Scientist: The target is the cytoplasmic chaperone TorD from Rubrivivax: MSEMQVHNGDEAPTRAALWALLARVVIERPTPQWLDELDTELATVEAGRPLAPQLSGLLVALRKSRRHPGGATVLAVDRTRLLSMVMHGETLSPPCESAALGAAPGGDRVLDVLRSYREAGYEAMAALGAPDHLGNELRFVAHLCRLEGEALAAGDAAAAQRWRAQQLRFLSRHVLAWVPAHCEQLAAKAATGYYAAAAVLIGRACKLALDELDPFTPMIPVAA

The starting binder is a 122-residue nanobody: QVQLQESGGGLVQPGGSLRLSCAASGYTFEYFRMNWVRQAPGEGREWVSGISEDGSSTYYADSVKGRFTIARDNVKNTLYLLMDSLKSDDTAVYYCARRNYDIPDNPDNHYWGQGTQVTVSS

A model of the two together, with the target as the first chain:
């Protein structure tokens, strides 16, 4: 039995809800219906939660966009510029891991993403245009958190630990390799406060993710 | 590929000081905790110090507390260990280390540098 003290982060269902929200912000078209749903969900965020300042920033930006009759259309144009696999003019690289890192789309990095998906029973959304699209990778993290939560609810601690281990691996090897840096560029190039705030939130969530799952202990055992 | 390279070791007298450096590449340095670990001749590896991603939290083994200071520069991707009041017991090869999350079931698995020798001769 381990003598290491485990720091309590958010429970798996709470983490799954966060990552699902982040994925949906990327995936969902900014229709009035989606913006209403997002407003409702963001309005219930408690002040003491991790990321509360960034979630509040997104809510403020969302409401500013909703005050104008053409706001949803402006958001839709910005989404296409930023998050579509089809890019025009001086926009970012396509929002996928392979393009952001200059890796081959059929290369080992993408094959490892696909292997990770298969091992956890995740089906990538083809509509996003690439399995390593930002939306797919975020949605996959949510999927793994959900599997951890379901295993815990079933009393299967070993399975829960395996899903937690897969979260650590995928975040460190794939998400952290490109998403925070890409989000800095998204925030800088976004034409709307909504997508700038979304990029800031996603980037910050990624930077905090390993500490949430692997809380620091004062004495780290070292293999001989 | 994660690459870590230590430097700054050397021979010092008891009570002396050294500054170790670790250059990191092949990953986004600022997103990961870093550690210093040492290995004395004929012994296992001993954790010395750790630092959070943004440098806001620092941790020390009891044997070095008050004498060693860990720091990081996230612009230069460099980890430091400032060692004061050195004793003969501090003689070891010093490694910087980052946890290897590709083997997430084993929290003891780390990426290591080649090490830098510190010798405190009486």
């Amino acid at each position: 039995m381990s003598e290491m003290q485990v720091h309590n982060g958010d429970e798996a269902p709470t983490r799954a809800a966060l990552w699902a929200l982040l994925a949906r912000v990327v995936i969902e078209r900014p229709t009035p219906q989606w913006l209403d749903e997002l407003d409702t969900e963001l309005a219930t965020v408690e002040a003491g939660r991790p990321l509360a300042p960034q979630l509040s920033g997104l809510l403020v930006a969302l409401r500013k966009s909703r005050r104008h009759p053409g706001g949803a259309t402006v958001l839709a144009v910005d989404r296409t510029r930023l998050l579509s696999m089809v890019m025009h003019g001086e926009t970012l690289s396509p929002p996928c891991e392979s393009a952001a890192l200059g890796a081959a789309p059929g290369g080992d990095r993408v094959l490892d993403v696909l292997r990770s998906y298969r091992e956890a029973g995740y089906e990538a959304m083809a509509a996003l245009g690439a399995p390593d699209h930002l939306g797919n990778e975020l949605r996959f993290v949510a999927h793994l958190c959900r599997l951890e939560g379901e295993a815990l609810a079933a009393g299967d601690a070993a399975a829960a630990q395996r899903w937690r281990a897969q979260q650590l691996r995928f975040l460190s090897r794939h998400v952290l390799a490109w998403v925070p840096a890409h989000c800095e560029q998204l925030a800088a190039k976004a034409a709307t406060g909504y997508y700038a705030a979304a990029a800031v939130l996603i980037g910050r969530a990624c930077k905090l993710a390993l500490d949430e799952l692997d809380p620091f202990t004062p004495m780290i055992p070292v293999a001989a | 590929q994660v690459q870590l390279q230590e430097s700054g070791g050397g021979l010092v007298q008891p009570g002396g000081s050294l500054r170790l450096s670790c250059a990191a590449s092949g990953y986004t340095f600022e997103y990961f905790r870093m550690n210093w670990v040492r290995q004395a001749p004929g012994e296992g590896r001993e954790w010395v110090s750790g630092i959070s991603e943004d440098g806001s939290s620092t941790y020390y083994a009891d044997s070095v507390k008050g004498r060693f200071t860990i720091a990081r520069d996230n612009v230069k991707n460099t980890l430091y260990l400032l060692m004061d009041s050195l004793k003969s017991d501090d003689t070891a090869v010093y490694y910087c280390a980052r946890r290897n999350y590709d083997i997430p079931d084993n929290p003891d698995n780390h990426y290591w540098g080649q090490g830098t020798q510190v010798t405190v001769s009486s």

Where do they meet?

Colleague: On target helices and the loop running from D214 to V222. Binder Y31, F32 and Y101 lie against the helices, while W47 and Y59 meet target F216. Binder R33 and R99 pair with target D214, and binder D102 with target R169 and R173. Numbering is sequential along each chain. Every structure and binding outcome here is computed rather than measured.

Scientist: Briefly, how does R33I change binding?

Colleague: It sharply erodes predicted binding. In CDR1, R33 forms salt bridges with target D211 and D214 and a hydrogen bond to the D214 backbone. An isoleucine side chain can do neither, which probably explains why the variant has no reliable pose. The start remains our baseline.

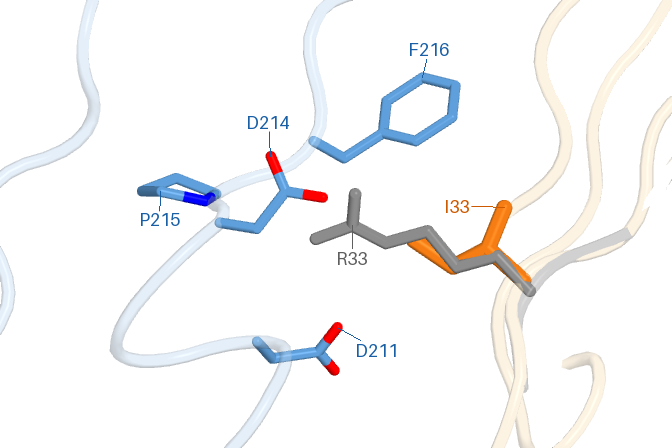
R33I overlaid on the earlier pose near target D211, D214, P215 and F216, with the old side chain gray, the new one orange and target residues blue. These views use one predicted model apiece and draw its polar contacts as dashes; the text follows the consensus of the predictions, so the two can differ.

Scientist: Does combining T28Y, R33I and P104F compromise binding relative to the baseline?

Colleague: Yes, severely, in the prediction, and no convincing complex emerges. In the baseline, binder T28 grazes target L176, and P104 in CDR3 rests on target A165 and L168. R33I is very damaging alone, so we learn only that the added aromatics don't rescue it.

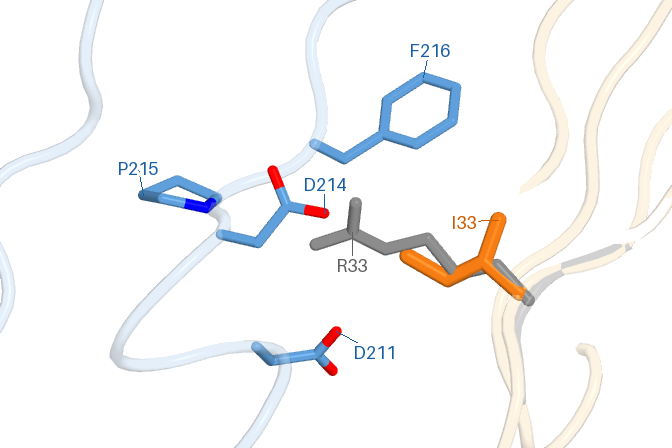
R33I from this variant, overlaid on the earlier pose near target D211, D214, P215 and F216.

Scientist: What would you anticipate from N109A?

Colleague: An improvement in predicted binding, making this the baseline. Neither residue at this CDR3 position holds a steady target contact. Elsewhere, binder P104 trades target L168 for R169, and binder R33 loses its salt bridge to target D211. Those shifts don't explain the gain; alanine may favor a useful loop shape.

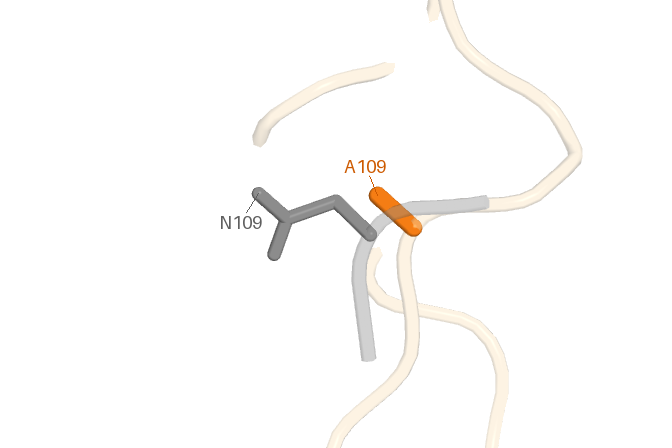
N109A, with no target residue close enough to draw.

Scientist: True or false: a variant with Y31L, R33A and H110F binds about as well as the baseline.

Colleague: False; it is predicted to bind far worse and can't be placed with confidence. Binder Y31 normally covers target L176, P180 and K207, and H110 in CDR3 touches target M219. Removing the charge at 33 is a likely cause, given R33I, but these mutations aren't separated.

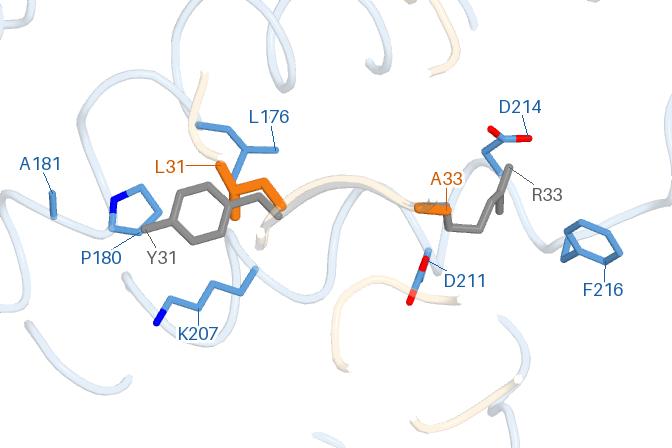
Y31L and R33A overlaid on the earlier pose near target L176, P180, K207, D211 and D214.

Scientist: What does R99E do?

Colleague: It greatly weakens modelled binding, leaving no dependable pose. R99 in CDR3 lies against target D214 and forms a salt bridge with it. Glutamate would put a negative charge beside that aspartate, presumably turning attraction into repulsion.

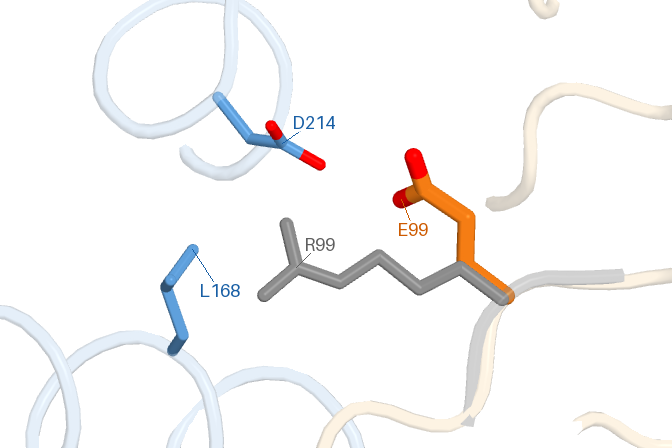
R99E overlaid on the earlier pose near target L168 and D214.

Scientist: Does S57I compromise binding?

Colleague: Yes, it is predicted to. This CDR2 position has no persistent target contact as either small, polar serine or branched, hydrophobic isoleucine. Binder R33 regains its salt bridge to target D211, but the contacts offer no clear reason for the decline.

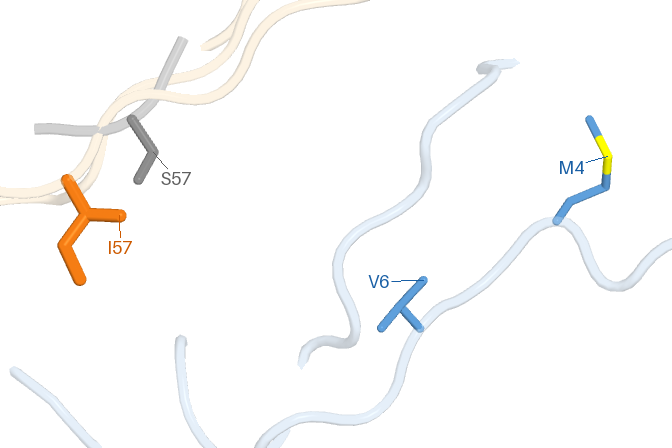
S57I with target M4 and V6.

Scientist: What would you expect from S56T with T58S?

Colleague: Essentially no change in predicted binding. Both CDR2 mutations keep a hydroxyl, adding or removing only a methyl group, and neither position engages the target steadily before or after. The baseline still carries just N109A.

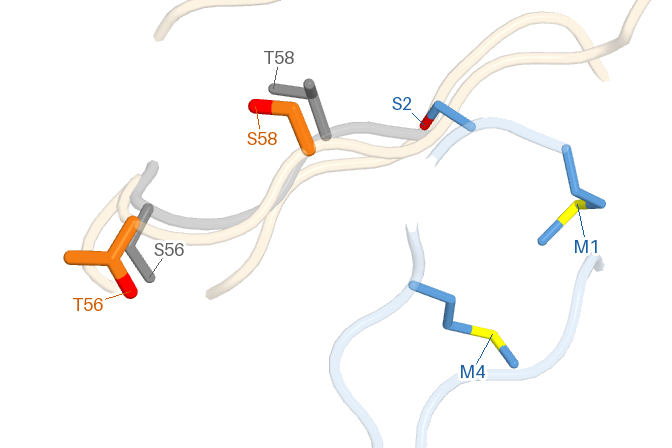
S56T and T58S with target M1, S2 and M4.

Scientist: Suppose I claim that T28I, D102W and D108K together match the baseline.

Colleague: False; computed binding is far worse, with no trustworthy pose. Tryptophan at CDR3 position 102 can't replace aspartate's salt bridges to target R169 and R173. That seems the likeliest cause, since binder T28 has no stable contact and D108 only brushes target M219 and I220, though the charge reversal at 108 could also matter.

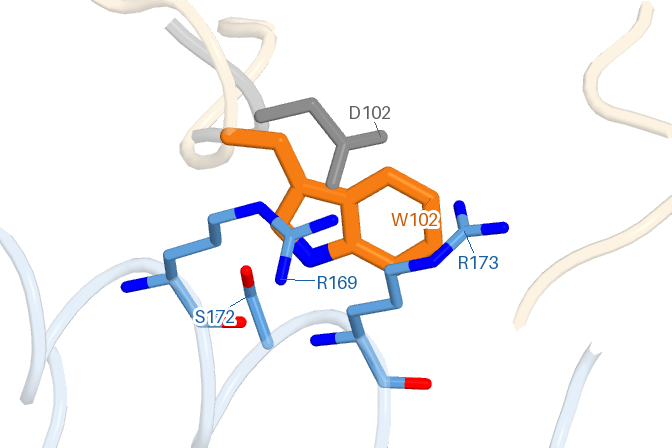
D102W overlaid on the earlier pose near target R169, S172 and R173.

Scientist: How do R33K and R99K together change binding?

Colleague: They boost predicted binding, and both join the baseline. Binder K33 keeps the hydrogen bond to the target D214 backbone, moves its salt bridge from D214 to D211, and touches P215 as well as F216. Binder K99 still pairs with target D214 and also reaches M219. Binder N35 now meets target F216, while binder P104 leaves target A165. Lysine keeps the positive charge with a smaller tip, which may fit better at one or both positions.

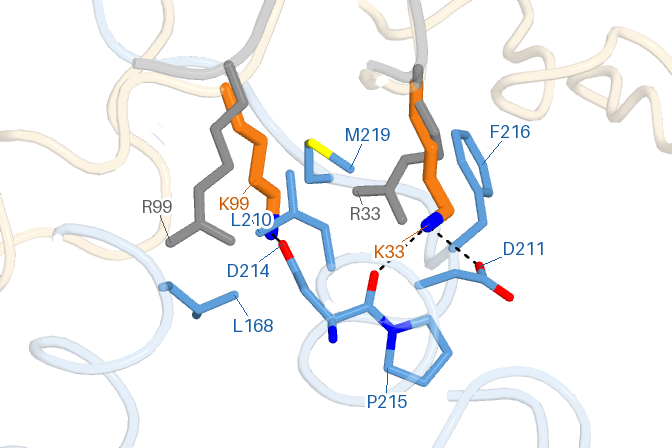
R33K and R99K with target D211, D214, P215, F216 and M219.

Scientist: Do N106V, H110M and Y111I together compromise binding?

Colleague: Yes, modelled binding drops. In CDR3, H110 rests on target M219 and P221 and makes backbone hydrogen bonds with V222 and A224; methionine keeps only the M219 contact. Binder positions 106 and 111 lose their light touches on target V222 and A224. Binder T28 and F32 pick up target L176, but that apparently doesn't offset a looser hold on the target's tail.

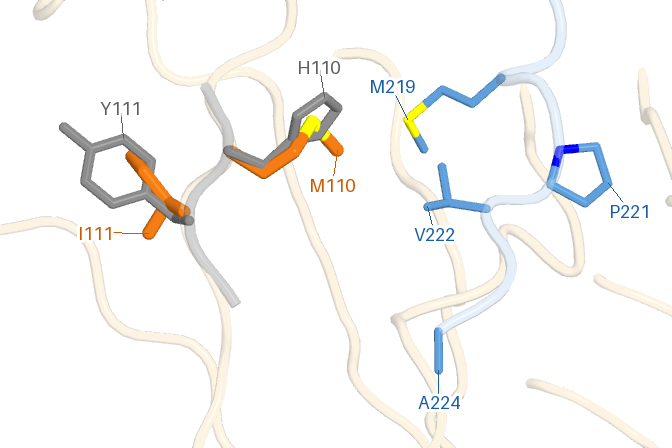
H110M and Y111I with target M219, P221, V222 and A224.

Scientist: What would you anticipate from K33R?

Colleague: A decline in predicted binding, so K33 stays. Arginine bridges both target D211 and D214, but packing is lost against target P215, between binder N35 and target F216, and between binder W112 and target V222. With binder K99 present, lysine does better at 33, perhaps because of fit. Extra salt bridges don't guarantee a gain.

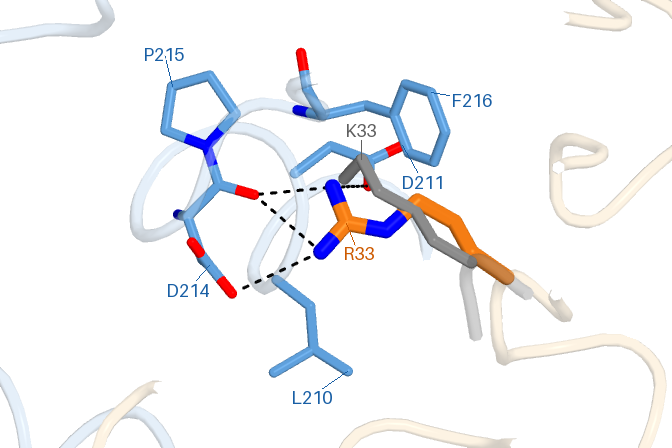
K33R with target D211, D214, P215 and F216.

Scientist: True or false: Y31F, N106Y and Y111E together leave binding about equal to the baseline.

Colleague: False; the variant is predicted to bind worse. F31 in CDR1 covers target L176, P180 and K207 as tyrosine does, while the CDR3 mutations give up faint contacts with target V222 and A224. Binder T28 gains a hydrogen bond to the target L176 backbone. These small shifts don't single out a cause.

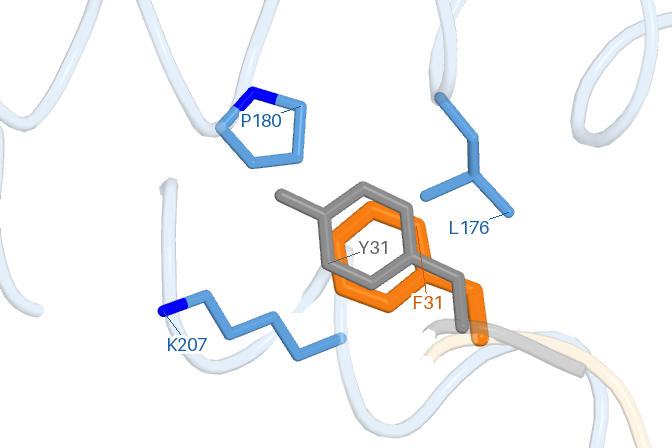
Y31F with target L176, P180 and K207.

Scientist: How do N35T, G50T and Y101L change binding?

Colleague: They badly erode computed binding, and the pose becomes uncertain. Y101 in CDR3 sits among target L168, S172, L210 and D214 and hydrogen-bonds to D214; leucine has neither its ring nor its hydroxyl. Binder N35 and G50 both border target F216, where branched threonines might crowd it. Any of the three could contribute.

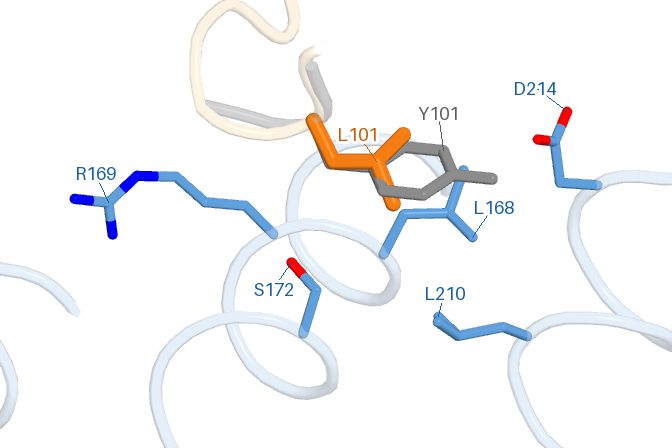
Y101L overlaid on the earlier pose near target L168, S172, L210 and D214.

Scientist: Does combining E53W, K99R and D102E compromise binding?

Colleague: No, it's a predicted improvement, and all three are kept. In CDR2, E53 holds a negative charge close to target D211. Tryptophan removes that charge, lies against target R204, K207 and L208, and makes a backbone hydrogen bond to D211. Binder R99 keeps the salt bridge to target D214 but leaves M219, and binder E102 still pairs with target R169 and R173. Binder K33 switches its salt bridge to target D214 and loses P215. E53W plausibly drives the gain, though no variant isolates it.

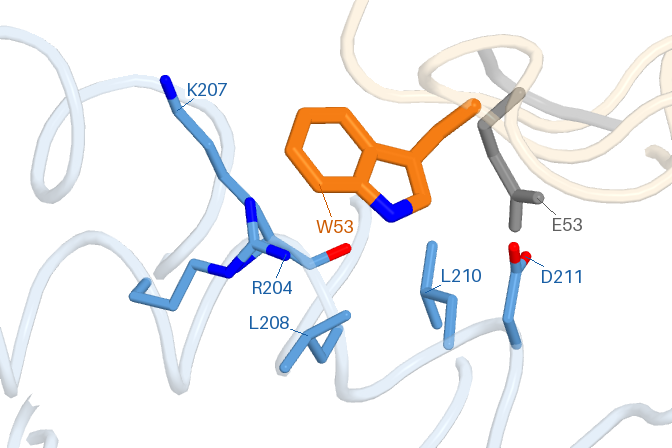
E53W with target R204, K207, L208 and D211.

Scientist: Which design is best overall?

Colleague: That one, carrying R33K, E53W, D102E and N109A: QVQLQESGGGLVQPGGSLRLSCAASGYTFEYFKMNWVRQAPGEGREWVSGISWDGSSTYYADSVKGRFTIARDNVKNTLYLLMDSLKSDDTAVYYCARRNYEIPDNPDAHYWGQGTQVTVSS

It is predicted to bind far better than the start, with moderate confidence in the modelled interface.

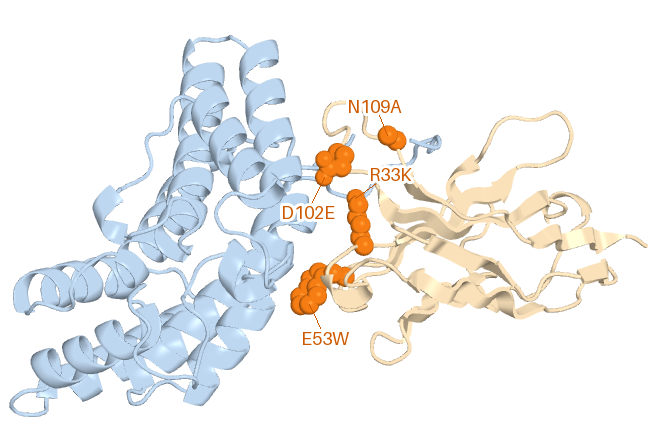
The final complex, with the target pale blue, the binder pale orange and side chains that differ from the start as orange spheres.

Scientist: So what does this target want from a binder?

Colleague: The predictions favor positive charges at binder 33 and 99, facing target D211 and D214, and an acidic side chain at binder 102, facing target R169 and R173. Around them, the best design sets aromatics at 31, 32, 53 and 101 against the helices, with W47 and Y59 on the target loop. Alanine is favored over asparagine at binder 109, for unclear reasons.

They argue against removing the charge at binder 33, reversing it at 99, or putting isoleucine at 57. Replacing binder Y101, H110 or the acid at 102 also looks risky, though that evidence comes only from combined mutations.